The starting design was a 122-residue nanobody directed at a stress responsive A/B barrel domain from Streptomycetaceae.

Target sequence: MIRNIVFFKLNDGVTAENPDVAAGVELVEALEKEIPEIRQWEFGGHALDRMPISYDFALNSLFEDVDAFLRFMHHPAHQAVIAHWQTFSSWVVVDMDV

Starting nanobody: QVQLVESGGGLVQAGGSLRLSCAASGSTSSIQSTGWYRQAPGKQRELVAVISSEGSTSYADSVEGRSTISSDNAKNTVYLQLSSLKPEDTAVYYCNALALDSGGGGGDRSYWGQGTQVTVSS

Modelled complex:
Amino acid sequence: MIRNIVFFKLNDGVTAENPDVAAGVELVEALEKEIPEIRQWEFGGHALDRMPISYDFALNSLFEDVDAFLRFMHHPAHQAVIAHWQTFSSWVVVDMDV
Amino acid sequence: QVQLVESGGGLVQAGGSLRLSCAASGSTSSIQSTGWYRQAPGKQRELVAVISSEGSTSYADSVEGRSTISSDNAKNTVYLQLSSLKPEDTAVYYCNALALDSGGGGGDRSYWGQGTQVTVSS
């Protein structure tokens, strides 16, 4: 199985109260019901500000195999999320074989 | 930065074949996967086929058995071979690349080409 972990960082000057960020959160949360390849989906904002370096949001997701993950990556709903989030953020990814 | 240019579209009769090309330039080594999409008039853009930089492929149900996606890494080009074409395959075909940001910030960025028109006559 493939476990995908994503950490998002908002661009300088962008906060979680920004309407574009709020719309982006809704788009990410909607993916679970829109993309049948998703086996697990957990998304949340940074809650405890205890480290000098942190990210603003995290996603933890699970897929059956590489083929399912590729279909997810290129699903039109996921592409819309990428297009939206790349205007105000960047992110890092770990893809694990589990 | 990645730039994509589609070609190979045109007018073809039903039952015919076309090979579409997606030529990539710029930071092409950063490309992790390339997908072909299509958008018919009045419809939403839909995925057709995808290929990873490691050669894994996946196809939409609507074109399964009638399409082949492949890559020529020496030419930085991804091909979509369409066969047994039907009038319902009429659409603008777009390629999309998911590529790592050259700034090292981590996440995939999405790059689109301008599209190439495919028209299938009955």
């Amino acid at each position: 199985m493939i476990r995908n972990i994503v950490f998002f960082k908002l661009n300088d000057g962008v906060t979680a109260e920004n309407p574009d960020v709020a719309a982006g959160v809704e788009l990410v949360e909607a993916l679970e019901k829109e993309i049948p390849e998703i086996r697990q989906w957990e998304f949340g904002g940074h809650a405890l500000d205890r480290m000098p370096i942190s990210y603003d949001f995290a996603l933890n997701s699970l897929f059956e195999d590489v083929d399912a993950f590729l279909r997810f990556m290129h699903h039109p709903a996921h592409q819309a999320v990428i297009a939206h989030w790349q205007t105000f953020s960047s992110w890092v990814v770990v893809d694990m074989d589990v | 930065q990645v730039q994509l240019v589609e070609s190979g579209g045109g007018l073809v009769q039903a039952g015919g074949s076309l090979r579409l090309s997606c030529a990539a330039s710029g930071s092409t080594s950063s490309i992790q996967s390339t997908g072909w999409y299509r958008q018919a008039p009045g419809k939403q853009r839909e995925l057709v086929a995808v290929i990873s930089s490691e050669g894994s492929t996946s196809y939409a149900d609507s074109v399964e058995g009638r399409s082949t996606i492949s890559s020529d890494n020496a030419k930085n080009t991804v091909y979509l071979q369409l066969s047994s074409l039907k009038p319902e395959d009429t659409a603008v075909y777009y390629c999309n690349a998911l590529a790592l940001d050259s700034g090292g910030g981590g996440g995939d960025r999405s790059y689109w080409g301008q599209g190439t028109q495919v028209t299938v006559s009955s």

Numbering runs sequentially along each chain, not by an antibody scheme. All structures and outcomes here were computed, and none was checked at the bench.

The nanobody sat against a helical stretch of the target and a neighbouring strand. Binder Ser33, Tyr37, Leu47, Val50 and Leu98 surrounded target His74, while CDR2 covered target Leu70 and Arg71. Binder Tyr37, Asn96 and Ser110 hydrogen-bonded to target Gln79, and CDR3 reached target Gln86 and Trp91. Below, swapped residues are always the binder's, and the residues they touch are the target's.

## Variant 1: positions 98, 105 and 107

This CDR3 variant had phenylalanine in place of both Leu98 and Gly105, and serine in place of Gly107. Leu98 had rested on Met73 and His74, Gly105 had brushed Ser90 through Val92, and Gly107 had shared a backbone hydrogen bond with Trp91.

Against the starting design, it roughly tied on predicted affinity and was not kept. Phe98 additionally reached Gln79 and Ile82, Ser107 lay against Ser90 and Trp91, and binder Trp112 met Gln79. Why the extra contact brought no clear gain was not apparent.

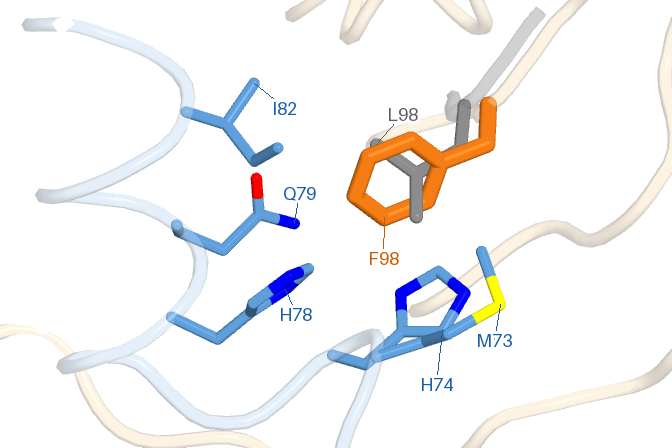
Phenylalanine in place of Leu98 near target Met73, His74, Gln79 and Ile82, with the old side chain gray, the new one orange and target residues blue. Each close-up shows one of several predicted models, with close polar atoms joined by dashes; some don't hold up in repeat predictions, and the text doesn't count them.

## Variant 2: positions 33, 50 and 57

Asparagine went in place of Ser33 in CDR1, with glutamine in place of Val50 and tyrosine in place of Thr57 in CDR2. Ser33 had hydrogen-bonded to His74, Val50 had nestled against Leu70 and His74, and Thr57 had grazed Asp67.

The predicted verdict was reduced binding. No reliable pose emerged, but longer polar side chains may have fitted poorly around His74.

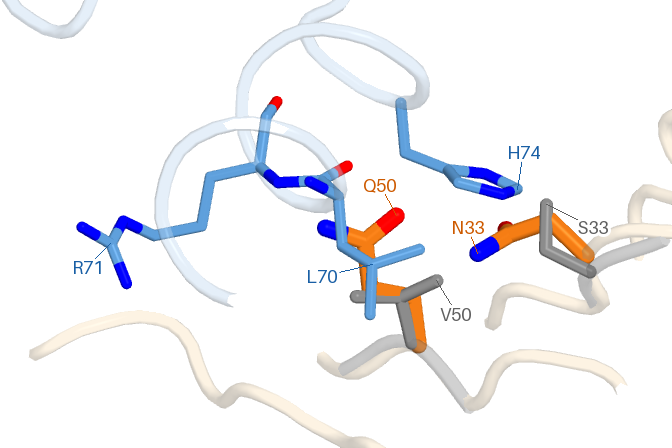
Asparagine at 33 and glutamine at 50, laid onto the earlier pose, with target Leu70, Arg71 and His74.

## Variant 3: positions 105 to 107

Consider phenylalanine in place of Gly105, arginine in place of Gly106 and serine in place of Gly107. The first two glycines had skimmed the strand around Trp91, and the third had bonded to its backbone.

Relative to the running best, predicted affinity was lowered, and the binding position was uncertain. Variant 1 had tolerated Phe105 and Ser107, which casts suspicion on Arg106, although that variant also carried Phe98.

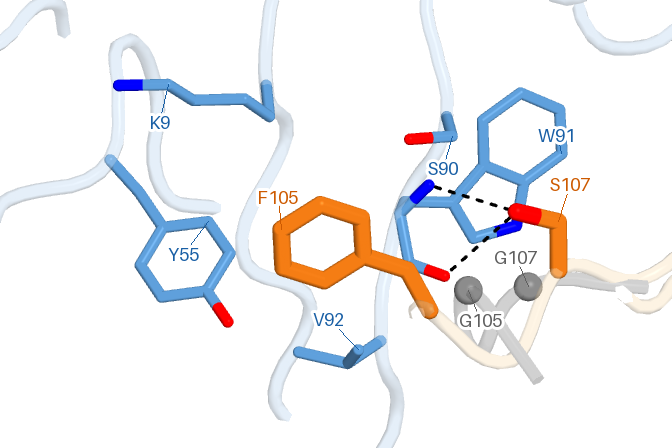
Phenylalanine at 105 and serine at 107 beside target Ser90, Trp91 and Val92.

## Variant 4: positions 58, 98 and 105

Here tryptophan stood in place of Ser58, CDR2's hydrogen-bond partner for Arg71. Phenylalanine again went in place of Leu98, beside Met73 and His74, and of Gly105, at the strand's fringe.

Modelled binding improved, making this the running best. Trp58 gave up the hydrogen bond but lay against Arg71, and aromatic rings often pair well with arginine. Phe98 and binder Trp112 gained the same contacts as in variant 1. That comparison points toward Trp58, though the two variants also differed at 107.

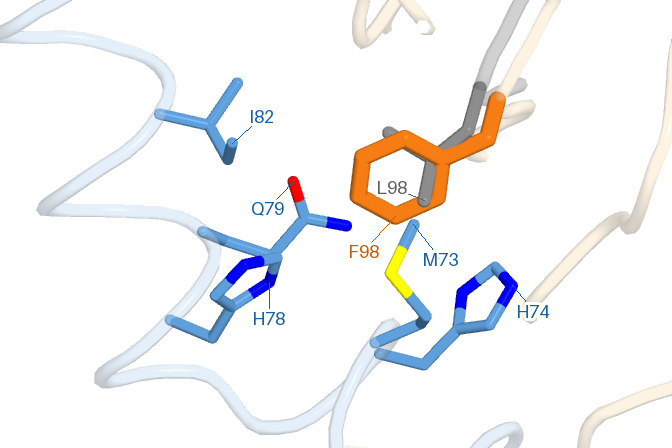
Phenylalanine in place of Leu98 among target Met73, His74, His78, Gln79 and Ile82.

## Variant 5: positions 56, 104 and 107

The swaps were lysine in place of Ser56, proline in place of Gly104 and serine in place of Gly107. Ser56 had only grazed Asp67 and Leu70, Gly104 had no lasting contact, and Gly107 had its backbone bond to Trp91.

This variant won on predicted affinity and became the running best. Lys56 leaned on Val66 and formed a salt bridge with Asp67, while Ser107 added another hydrogen bond to Trp91's backbone. Binder Asp108 now bonded to Trp91 and binder Arg109 to Gln86's backbone, though binder Ser52 slipped off Leu70. Pro104 made no steady contact but may have stiffened the loop. Any of the three could have contributed.

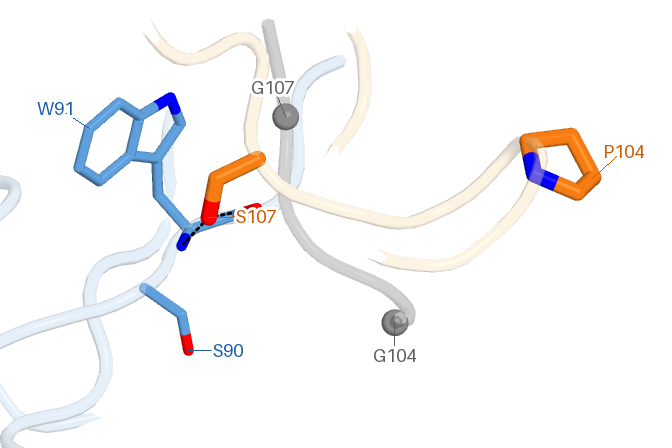
Serine at 107 and proline at 104, with target Ser90 and Trp91.

## Variant 6: positions 56 and 98

Next came arginine in place of Lys56, which had engaged Val66 and Asp67, and tryptophan in place of Phe98, which had covered Met73, His74, Gln79 and Ile82.

The computed verdict was greatly improved binding, and both swaps were carried forward. Arg56 kept lysine's contacts. Trp98 added His78 and a hydrogen bond to Met73's backbone, presumably through the ring NH that phenylalanine lacks. Binder Leu47 also reached Pro76, and binder Ser52 regained Leu70. Trp98 looked the likelier source of the gain, but was not tested alone.

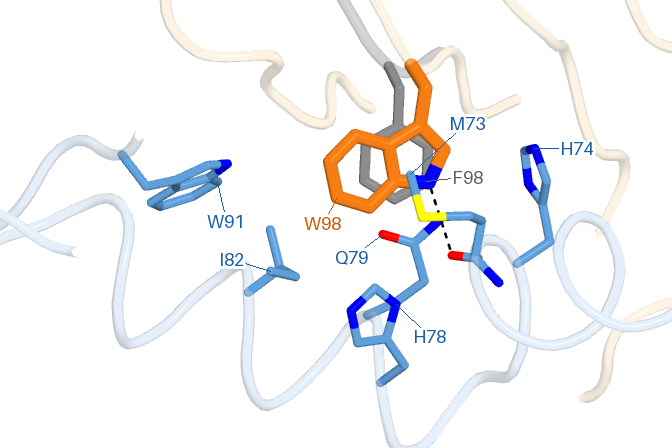
Tryptophan in place of Phe98 among target Met73, His74, His78, Gln79 and Ile82.

## Variant 7: positions 56 and 108

Take leucine in place of Arg56, Asp67's salt-bridge partner, and valine in place of Asp108, which had hydrogen-bonded to Trp91.

Expected affinity fell below the running best. Leu56 rested on Asp67 and Leu70, and Val108 merely brushed Trp91 and Val93. Nonpolar contact apparently did not repay the loss of the two polar interactions.

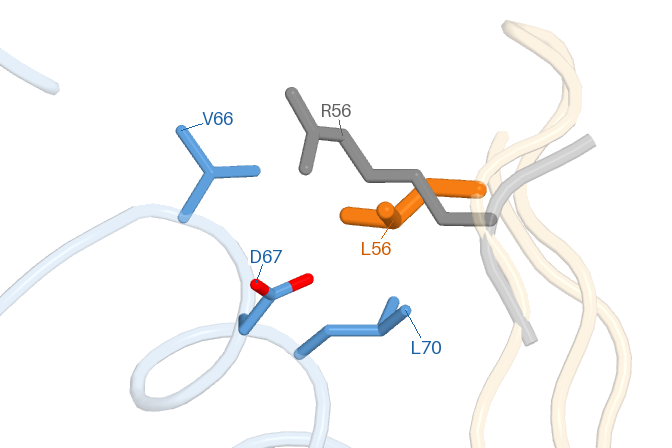
Leucine in place of Arg56 beside target Val66, Asp67 and Leu70.

## Variant 8: positions 34, 98 and 107

This one had isoleucine in place of Thr34, glutamine in place of Trp98 and alanine in place of Ser107. Thr34 had grazed His74, Trp98 had spanned the patch from Met73 to Ile82, and Ser107 had bonded to Trp91's backbone.

Predicted binding deteriorated sharply, with no dependable pose. Losing the broad ring at 98 was a plausible cause, as was losing the hydroxyl at 107.

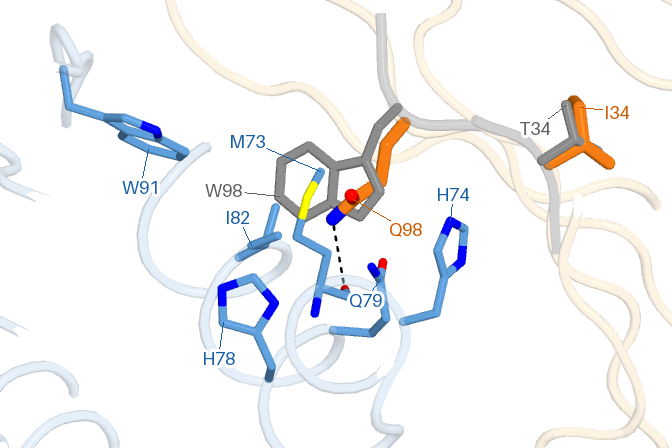
Glutamine at 98 and isoleucine at 34, with target Met73, His74, Gln79 and Ile82.

## Variant 9: positions 35, 108 and 109

Aspartate went in place of Gly35, at the edge of His74. Serine went in place of Asp108 and asparagine in place of Arg109, which had bonded to Trp91 and Gln86 respectively.

The variant lost heavily on predicted affinity and could not be placed with confidence. Asp35 may have crowded a charge into the interface, while the shorter CDR3 side chains may have fallen short of their partners.

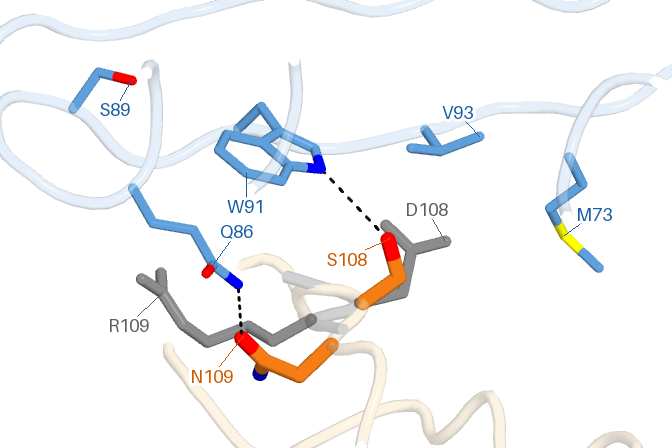
Serine at 108 and asparagine at 109 near target Gln86 and Trp91.

## Variant 10: positions 96 and 107

Tyrosine was put in place of both Asn96 and Ser107, small CDR3 residues that had hydrogen-bonded to Gln79 and Trp91's backbone respectively.

The modelled verdict was much reduced binding, without a trustworthy pose. Tyrosine can form hydrogen bonds too, but its ring probably demanded more room than one or both sites offered.

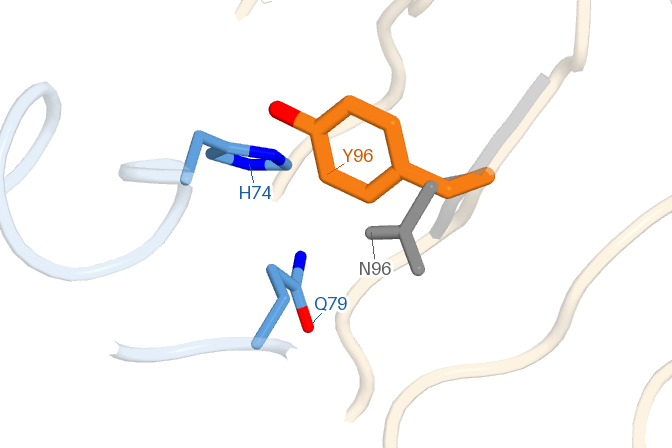
Tyrosine in place of Asn96, laid onto the earlier pose, beside target His74 and Gln79.

## Variant 11: positions 34, 56 and 110

Consider glutamine in place of Thr34, serine in place of Arg56 and methionine in place of Ser110. Thr34 had lightly touched His74, Arg56 had paired with Asp67, and Ser110 had bonded to Gln79 and Gln86.

Predicted affinity was greatly lowered, and the pose was unresolved. The swaps removed both a salt-bridging charge and a hydroxyl near Gln79, and either could have mattered.

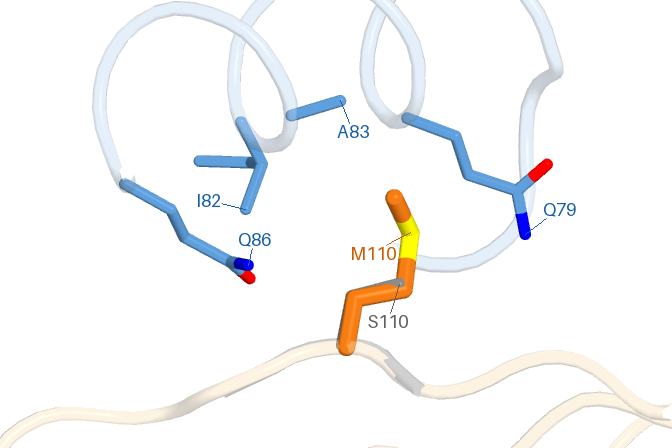
Methionine in place of Ser110 near target Gln79, Ile82 and Gln86.

## Variant 12: positions 33, 56 and 58

Phenylalanine went in place of Ser33, leucine in place of Arg56 and serine in place of Trp58. Their main partners had been His74, Asp67 and Arg71 respectively.

Computed binding deteriorated badly, with no convincing placement. Leu56 and Ser58 had each appeared in designs with clear poses, so crowding by Phe33 was a reasonable suspect, though the losses may simply have added up.

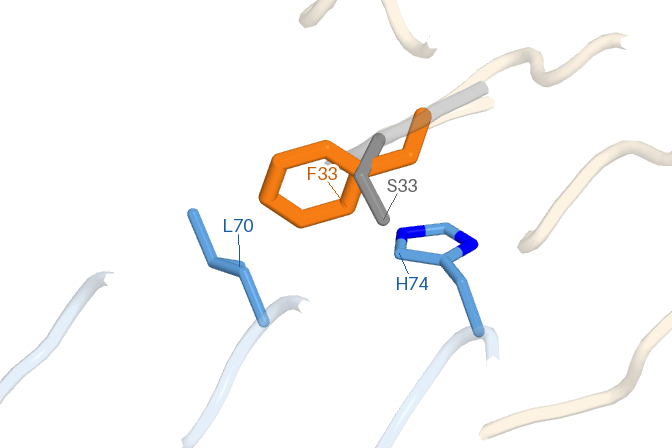
Phenylalanine in place of Ser33 beside target Leu70 and His74.

## Variant 13: positions 56, 98 and 108

This variant had leucine in place of both Arg56 and Trp98, and glutamate in place of Asp108. The old residues had bonded to Asp67, Met73's backbone and Trp91 respectively.

It lost by a wide margin on predicted affinity, and its pose was uncertain. Leucine could supply neither the salt bridge nor tryptophan's reach, so even the conservative swap at 108 could not be judged separately.

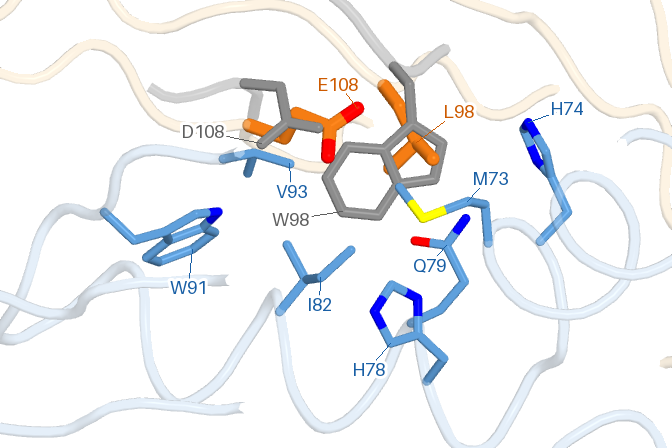
Leucine at 98 and glutamate at 108 near target Met73, His74, Ile82 and Trp91.

## Variant 14: positions 33 and 109

The swaps were phenylalanine in place of Ser33, which had bonded to His74, and tyrosine in place of Arg109, which had lain along Gln86 and bonded to its backbone.

The predicted verdict was far weaker binding, with no settled pose. As in variant 12, a ring at 33 may have crowded His74, but Tyr109 could also have been responsible.

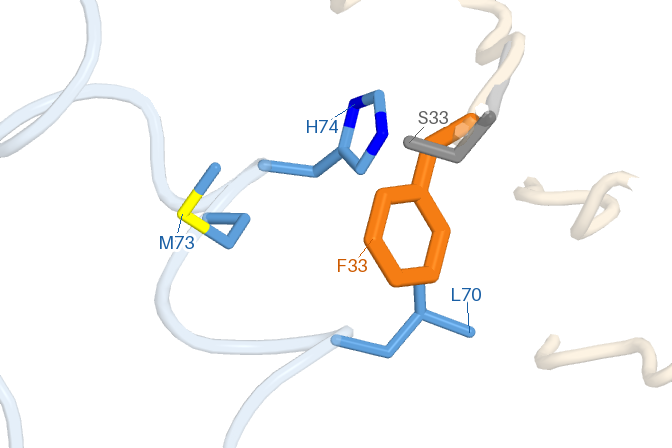
Phenylalanine in place of Ser33, laid onto the earlier pose, with target Leu70, Met73 and His74.

## Variant 15: positions 107 to 109

Take alanine in place of Ser107 and glutamine in place of both Asp108 and Arg109. The first two had hydrogen-bonded to Trp91, and the third to Gln86's backbone.

Expected affinity dropped steeply. Ala107 and Gln108 only brushed Trp91, and although Gln109 bonded to Gln86, binder Ser110 lost its own bond there. With the helical contacts intact, this suggested that CDR3's polar grip mattered in its own right.

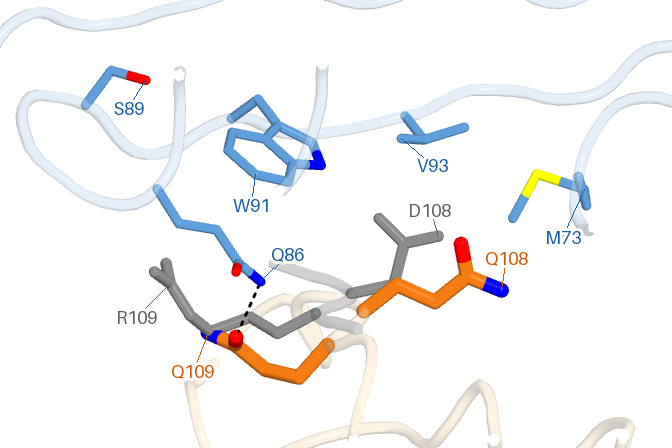
Glutamines at 108 and 109 near target Met73, Gln86 and Trp91.

## Variant 16: positions 98, 101 and 109

Phenylalanine went in place of Trp98, on the Met73 patch. Proline went in place of both Asp101, which had no lasting contact, and Arg109, which had held Gln86.

Modelled binding deteriorated markedly. Phe98 lacked the His78 contact and the Met73 hydrogen bond, Pro101 stayed clear, and Pro109 hardly reached Gln86. Binder Phe105 settled onto Val92, but binder Leu47 left Pro76, and binder Asp108 and Ser110 lost their bonds to Trp91 and Gln86. The prolines may have reshaped the loop, compounding the smaller ring's losses.

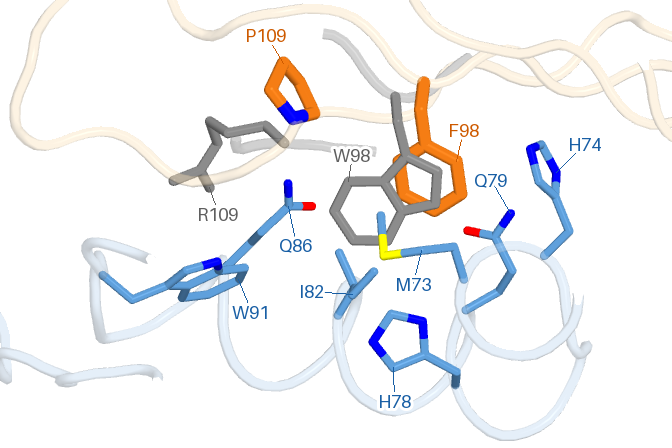
Phenylalanine at 98 and proline at 109, with target Met73, His78, Gln86 and Trp91.

## Variant 17: positions 33, 98 and 105

Aspartate went in place of Ser33, and tyrosine in place of both Trp98 and Phe105. Ser33 had bonded to His74, Trp98 to Met73's backbone, and Phe105 had grazed Val92.

The variant lost heavily on predicted affinity, with no reliable pose. Tyrosine's hydroxyl sits differently from tryptophan's NH and may have missed Met73, while Asp33 brought a charge into close quarters.

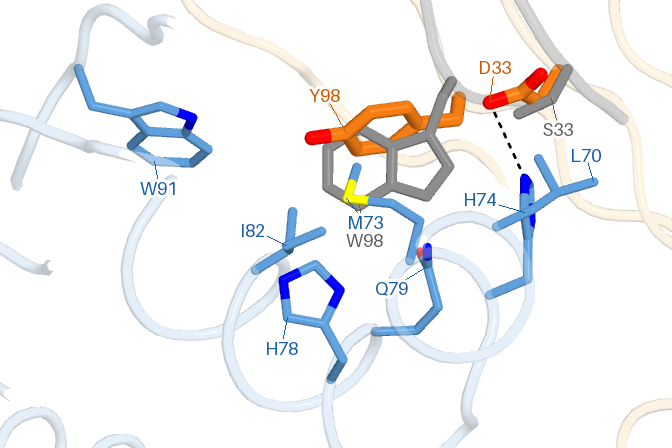
Tyrosine at 98 and aspartate at 33 near target Leu70, Met73, His74 and Ile82.

## The design and its target

The overall best was variant 6, carrying Arg56, Trp58, Trp98, Pro104, Phe105 and Ser107. Its interface was confidently modelled, and it was predicted to bind far better than the start.

Final nanobody: QVQLVESGGGLVQAGGSLRLSCAASGSTSSIQSTGWYRQAPGKQRELVAVISSEGRTWYADSVEGRSTISSDNAKNTVYLQLSSLKPEDTAVYYCNAWALDSGPFGSDRSYWGQGTQVTVSS

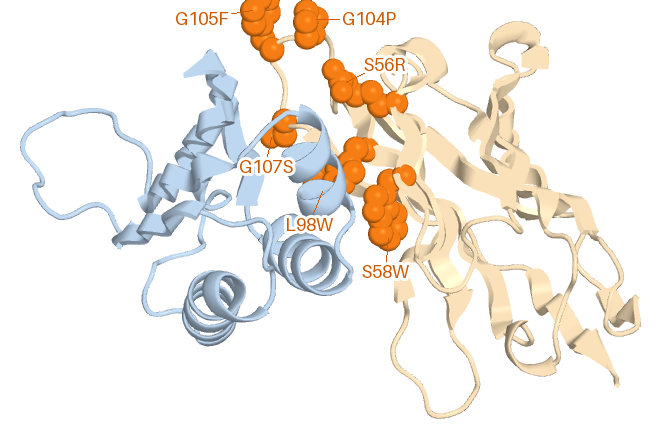
The whole final complex, with the target pale blue, the binder pale orange and side chains that differ from the start as orange spheres.

The predictions favored a large aromatic with a hydrogen-bond donor at binder position 98, covering target Met73, His74, His78, Gln79 and Ile82. They also favored a long positive side chain at 56 for target Asp67 and, more tentatively, an aromatic at 58 against target Arg71. Around target His74 and Gln79, they supported keeping compact binder residues (Ser33, Val50, Asn96 and Ser110) alongside Tyr37, which was never varied. At target Trp91 and Gln86, they preferred the hydrogen-bonding run of binder Ser107, Asp108 and Arg109.

Since swaps always came in groups, these preferences are inferences. On that footing, the predictions argued against adding bulk or charge at the binder's small residues around His74 and Gln79, shrinking Trp98, removing the charge at 56, or giving up CDR3's hydrogen bonds.